# Minibinder design against receptor-type tyrosine-protein phosphatase C

The target is a fibronectin type-III domain of human receptor-type tyrosine-protein phosphatase C.

Target sequence: PPSQVWNMTVSMTSDNSMHVKCRPPRDRNGPHERYHLEVEAGNTLVRNESHKNCDFRVKDLQYSTDYTFKAYFHNGDYPGEPFILHHSTSYNS

Starting binder: DEERRGAREYRRLVDEYQRETLREMDVMDGGAGREEKIAEARRYLRFLDRFGRELREAARRSRHERLRGFARQFQRNKEESVEEDRRELRRLEQ

This is the structural model for those sequences.
Amino acid sequence: PPSQVWNMTVSMTSDNSMHVKCRPPRDRNGPHERYHLEVEAGNTLVRNESHKNCDFRVKDLQYSTDYTFKAYFHNGDYPGEPFILHHSTSYNS
Amino acid sequence: DEERRGAREYRRLVDEYQRETLREMDVMDGGAGREEKIAEARRYLRFLDRFGRELREAARRSRHERLRGFARQFQRNKEESVEEDRRELRRLEQ
């Protein structure tokens, strides 16, 4: 399986939107190159995105809400261990 | 209380990590010259070393699971990140 993605960041781009970036894992160990982002509110998966670059723009999140962002690489056969960061949205002003 | 203190510490440490990492990404992925990239790569390597010690100490003092989890994944990730950053630095210096 691939190694973990690294240098993950989650930045607010508005009160209810986030920009998630990361760097490729050192060891991809397979032919495909897909990045996945899972976004959870509590235990509920609210977004599940797949891109070829580790660059996700997550819009229209609930305001004043705590989210968990899990990013990982998938090499076509196996997913890598996710990198996990928590970030809250702001209130609607 | 201890939960609020842990949450504030988590936010502070993650903010520091993200600020320094985004700065490095902007320089390395942008149009900066070779010497500027070398300087930034060296700065970021020093930051990772110092930050890793700071984060480990904070996690040792805290029962806040998000902070402890961040420390565990940072430690696991740091060795790979340092190896990739050193490889890039060596390539730039050629």
């Amino acid at each position: 399986p691939p190694s973990q993605v690294w240098n993950m960041t989650v930045s607010m781009t508005s009160d209810n939107s986030m920009h998630v970036k990361c760097r490729p894992p050192r060891d991809r160990n397979g032919p495909h190159e897909r990045y996945h982002l899972e976004v959870e509110a509590g235990n509920t998966l609210v977004r599940n995105e797949s891109h070829k670059n580790c660059d996700f723009r997550v819009k229209d999140l609930q305001y004043s809400t705590d989210y968990t962002f899990k990013a990982y690489f998938h090499n076509g056969d196996y997913p890598g261990e996710p990198f996990i960061l928590h970030h809250s949205t702001s209130y609607n002003s | 209380d201890e939960e609020r203190r842990g949450a504030r510490e988590y936010r502070r440490l993650v903010d520091e990590y993200q600020r320094e990492t985004l700065r490095e990404m902007d320089v390395m992925d942008g149009g900066a010259g070779r010497e500027e990239k070398i300087a930034e790569a060296r700065r970021y390597l020093r930051f990772l070393d110092r930050f890793g010690r700071e984060l480990r100490e904070a996690a040792r003092r805290s029962r806040h699971e998000r902070l402890r989890g961040f420390a565990r994944q940072f430690q696991r990730n740091k060795e790979e990140s340092v190896e990739e950053d050193r490889r890039e630095l060596r390539r730039l210096e050629q």

All structures and binding changes here come from a computational model that scores predicted interfaces; none is measured.

## Helix 1 and the loop at target Arg26

Step 1 makes p.Arg11Gln/p.Gln18Phe in the binder's helix 1. Arg11 hydrogen-bonds to the backbone of target His86, while Gln18 lies against target Thr9 and Val10 and bonds to the Val10 backbone. Predicted affinity is far lower, and the starting design remains the template. The model cannot place this variant with confidence. A phenyl ring cannot replace glutamine's hydrogen bond, a plausible cause, but the swaps are not separated.

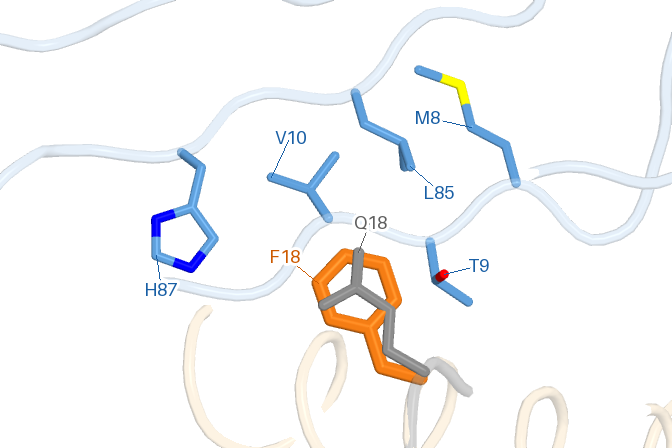
The p.Gln18Phe swap near target Thr9, Val10 and Leu85, with the old side chain gray, the new one orange and target residues blue. These views use one predicted model apiece and draw its polar contacts as dashes; a bond that most other predictions lack is treated as absent in the text.

Step 2, p.Glu83Asp, shortens a helix 3 acid that only grazes target Arg26. The score is essentially unchanged, so Glu83 stays. Asp83 forms a salt bridge with Arg26, which may be too exposed to water to add much.

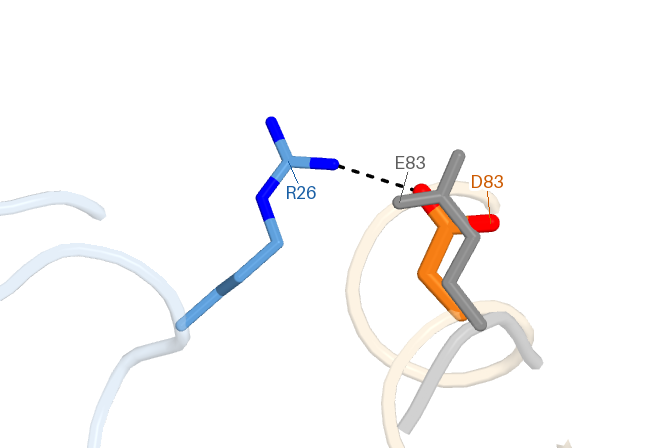
The p.Glu83Asp swap with target Arg26.

Step 3 is p.Thr21Val/p.Glu24Gln, in helix 1. Thr21 rests on target Asn7 and Thr9, and Glu24 forms a salt bridge with target Arg23. The pair is predicted to improve binding and enters the template. Val21 keeps both contacts, Gln24 merely brushes Asn7, and the binder's salt bridges to Arg23 disappear, while binder Arg76 reaches target Gln4 and Glu81. Valine may offer the same shape as threonine without a hydroxyl to bury, though either swap could account for the gain.

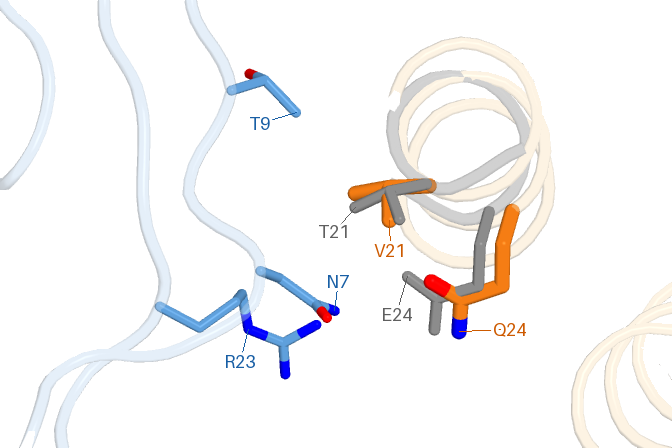
The p.Thr21Val/p.Glu24Gln swaps with target Asn7, Thr9 and Arg23.

## The aromatic contacts and their surroundings

Step 4 introduces p.Tyr10Phe/p.Phe70Val. Tyr10, in helix 1, leans on target His86 and hydrogen-bonds to its backbone; Phe70, in helix 3, covers target Phe83 and Leu85. The variant comes out far behind in the prediction and is dropped. It yields no reliable pose, so the missing hydroxyl, the smaller nonpolar surface or both could be responsible.

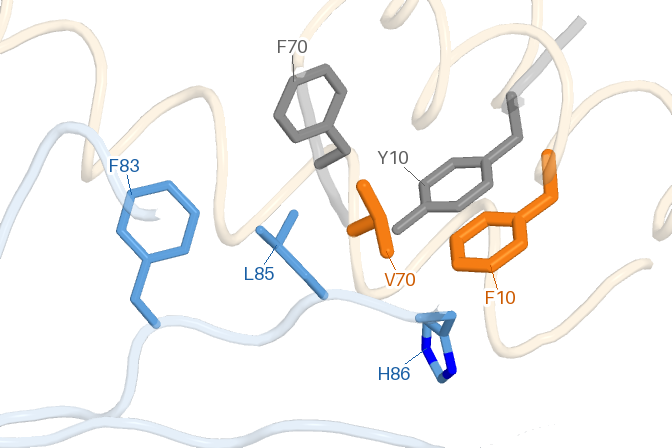
The p.Tyr10Phe/p.Phe70Val swaps with target Phe83, Leu85 and His86.

Step 5 tries p.Glu80Asp/p.Glu83Gln in helix 3, where Glu80 lies against target Arg26 and Glu83 now has no lasting contact. Predicted affinity barely moves, and the template stands. Asp80 adds a salt bridge to Arg26 and Gln83 grazes it, but binder Gln18 and Phe70 lose some packing. The changes may offset each other.

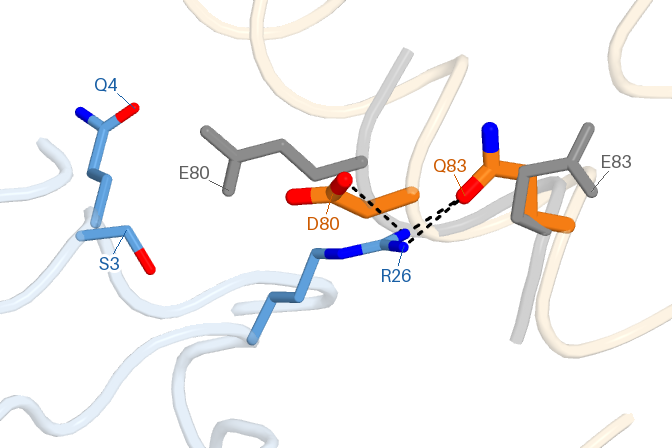
The p.Glu80Asp/p.Glu83Gln swaps with target Gln4 and Arg26.

Step 6, p.Tyr17Phe, removes the hydroxyl from a helix 1 residue that hydrogen-bonds to the backbone of target Met8. The result is inferior by the score, and Tyr17 is retained. Phe17 settles against target Asn7 but cannot make the bond. As the only swap, it suggests that the hydroxyl contributes something the ring alone cannot.

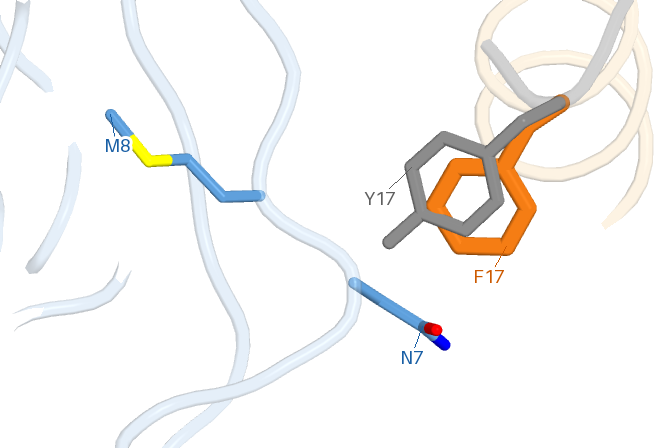
The p.Tyr17Phe swap with target Asn7 and Met8.

Step 7 combines p.Phe70Asp/p.Glu83Gln in helix 3. Phe70 sits on target Phe83 and Leu85, while binder Glu83 has no regular partner. This is predicted to impair binding severely and is discarded. Asp70 contacts and hydrogen-bonds to target His86 instead, and binder Tyr10, Val14 and Gln73 lose packing along the same strand. Since Gln83 appeared without evident cost in step 5, the likelier cause is a small, charged residue replacing a ring on a nonpolar patch.

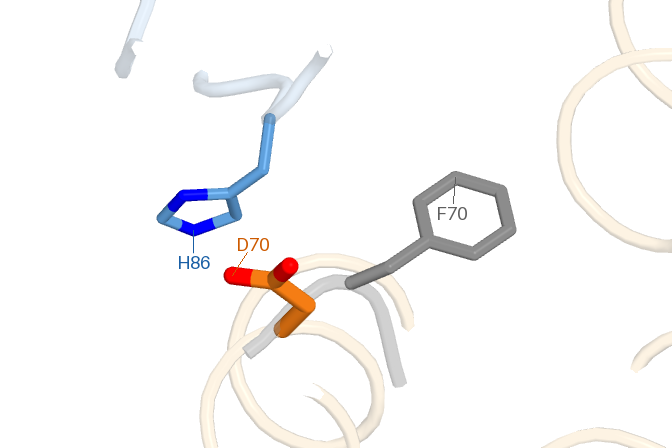
The p.Phe70Asp swap with target His86, the old binder laid onto the new pose.

Step 8 makes p.Gln24Asn/p.Glu83Leu. In helix 1, Gln24 just reaches target Asn7; in helix 3, Glu83 holds no stable contact. The prediction is about level, and neither swap is kept. Asn24 has no consistent partner and Leu83 only skims target Arg26, so both positions appear peripheral.

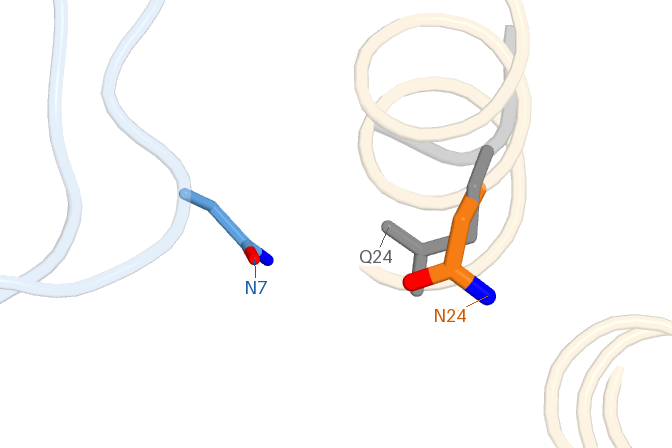
The p.Gln24Asn swap with target Asn7.

## Target Trp6 and the neighboring strand

Step 9 is p.Ser81Ala/p.Glu84His, in helix 3. Ser81 touches target Trp6, and Glu84 makes no persistent contact in the current template. Predicted affinity is higher, and both swaps carry forward. Ala81, His84 and the unchanged Glu80 all pack against Trp6, and binder Asp29 regains its salt bridge with target Arg23. Alanine favors a helix and histidine offers a flat face to the indole, so the pair may enclose Trp6 better; their separate shares are unknown.

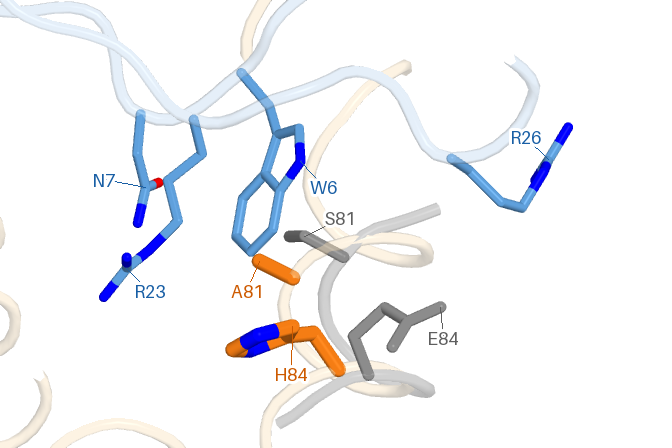
The p.Ser81Ala/p.Glu84His swaps with target Trp6, Arg23 and Arg26.

Step 10 applies p.Val21Tyr/p.Arg66Asn. Val21 fits against target Asn7 and Thr9. Arg66, in helix 3, forms a salt bridge with target Asp66, and both packs against and hydrogen-bonds to target His86. By the score the variant is far inferior, leaving the template as it is. Tyr21 adds a hydrogen bond to target Arg23, but neighboring binder residues Tyr17 and Leu22 lose packing. Asn66 keeps His86 and forfeits the salt bridge. Crowding at one site and lost charge pairing at the other could both contribute.

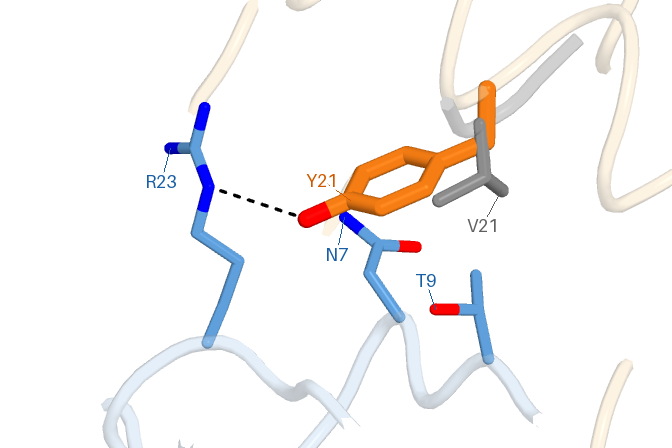
The p.Val21Tyr swap with target Asn7, Thr9 and Arg23.

## Positions along the three helices

Step 11, p.Glu40Gln, neutralizes a helix 2 residue with no sustained target contact. Predicted binding is much the same, and the swap is not adopted. Gln40 also stays clear of the target, which probably explains the small effect.

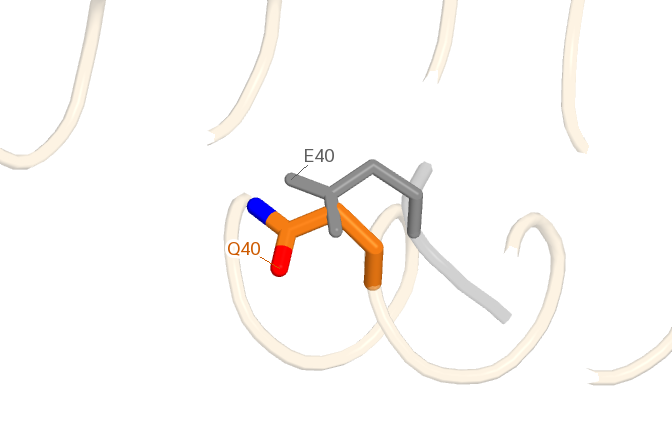
The p.Glu40Gln swap, with no target residue close enough to be drawn.

Step 12 makes p.Arg11Leu in helix 1, where the arginine hydrogen-bonds to the backbone of target His86. The design comes out ahead in the prediction and becomes the template. Leu11 has no lasting target contact, so local contacts do not explain the gain. Farther away, binder Asn77 trades a hydrogen bond with target Gln4 for bonds to Asn7, perhaps reflecting a small change in seating. The Arg11 bond appears dispensable, which casts more suspicion on Phe18 in step 1.

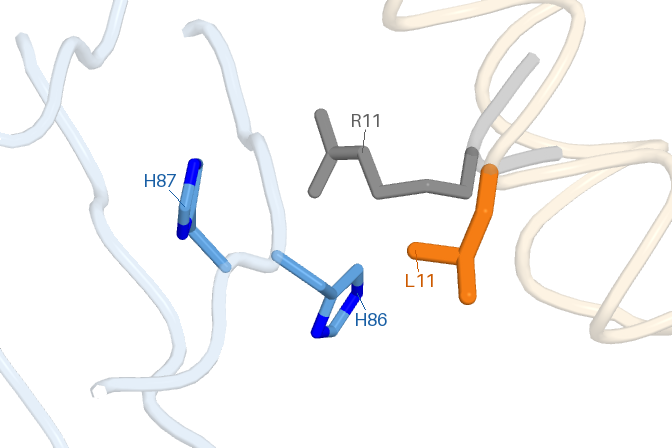
The p.Arg11Leu swap with target His86 and His87.

Step 13 repeats p.Glu83Asp on this template, where Glu83 lightly touches target Arg26. The score shows no real difference, and Glu83 remains. Asp83 makes only the same glancing contact, consistent with a tolerant rim position.

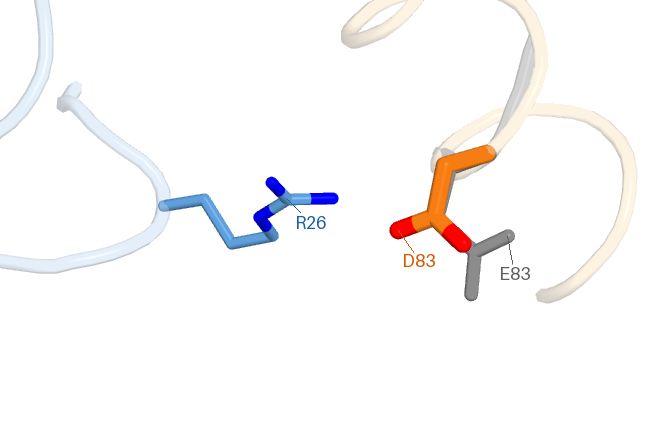
The p.Glu83Asp swap beside target Arg26.

Step 14 tries p.Glu65Ala/p.Gly69Gln, at two helix 3 positions with no dependable hold on the target. Predicted affinity stays about where it was, and so does the template. Ala65 remains out of contact and Gln69 just meets target Ile84, apparently too lightly to matter.

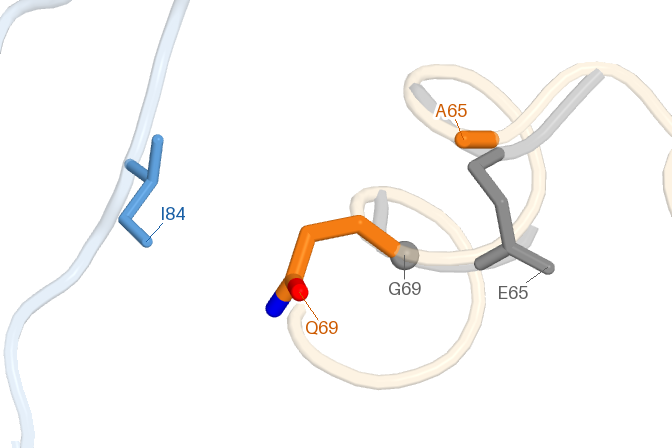
The p.Glu65Ala/p.Gly69Gln swaps with target Ile84.

## Around target Asn7

Step 15, p.Val21His, replaces the valine nestled against target Asn7 and Thr9. It is predicted to impair binding sharply, so Val21 stays. His21 keeps that packing and adds hydrogen bonds to Asn7, yet binder Tyr17 loses its packing on target Met8 and binder Asn77 its bond to the Asn7 backbone. Taken with the tyrosine variant, this suggests that a ring here disturbs its neighbors more than new bonds can repay.

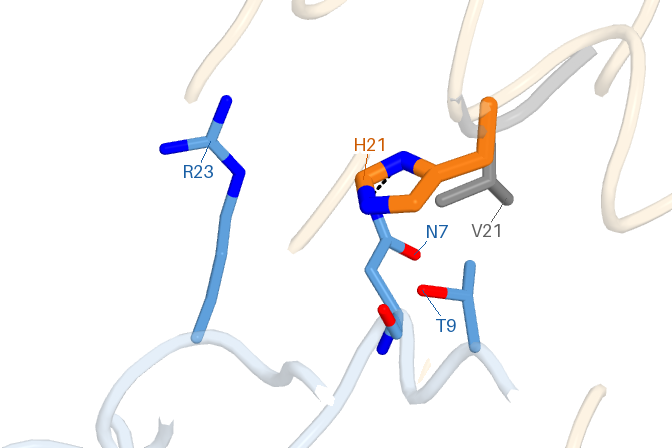
The p.Val21His swap with target Asn7, Thr9 and Arg23.

Step 16 is p.Tyr44Leu, in helix 2, where the tyrosine hydrogen-bonds to target Asn7. The variant falls far behind in the prediction and is set aside. Leu44 makes no steady contact, and binder Asn77 also loses a bond to Asn7. Tyr44 may help organize this polar network, although its ring could also support the helical bundle.

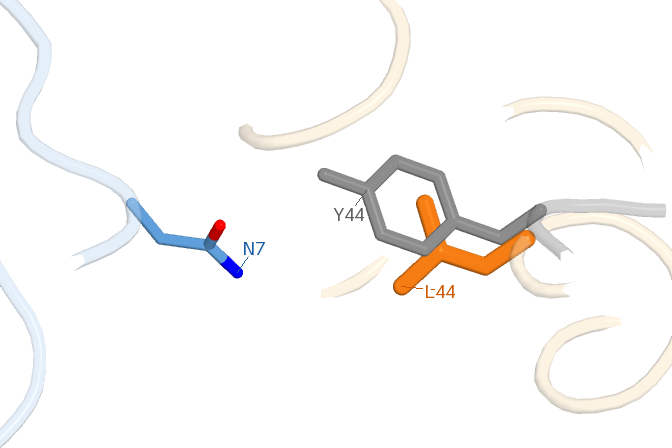
The p.Tyr44Leu swap with target Asn7.

## What the target wants

The best design comes from step 12 and carries p.Arg11Leu/p.Thr21Val/p.Glu24Gln/p.Ser81Ala/p.Glu84His. Its modelled interface is confident, and its predicted affinity is far higher than the starting design's.

Final binder: DEERRGAREYLRLVDEYQREVLRQMDVMDGGAGREEKIAEARRYLRFLDRFGRELREAARRSRHERLRGFARQFQRNKEEAVEHDRRELRRLEQ

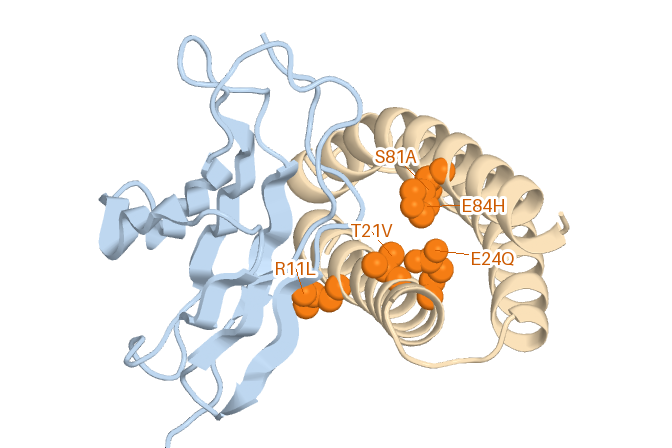
The final complex, with the target pale blue, the binder pale orange and side chains that differ from the start as orange spheres.

Along target Asn7 to Val10, the predictions favor precise polar contacts beside compact packing. Single swaps support tyrosines at binder positions 17 and 44, bonding to the Met8 backbone and to Asn7, and a small side chain such as valine at 21. Binder Gln18 and Asn77 supply further hydrogen bonds.

On target Phe83 to His86, they favor a large nonpolar residue at binder position 70, with Tyr10 engaging His86 and Arg66 pairing with target Asp66, though all three were tested only in combinations. Around target Trp6, they favor binder Ala81 and His84 together. Leucine is preferred to arginine at binder position 11, for reasons the contacts leave unclear.

The predictions argue against rings at binder position 21, stripping the tyrosines of their hydrogen bonds, and shrinking or charging position 70. Extra salt bridges to target Arg26, like the swaps tried at binder positions 40, 65, 69 and 83, bring little predicted benefit.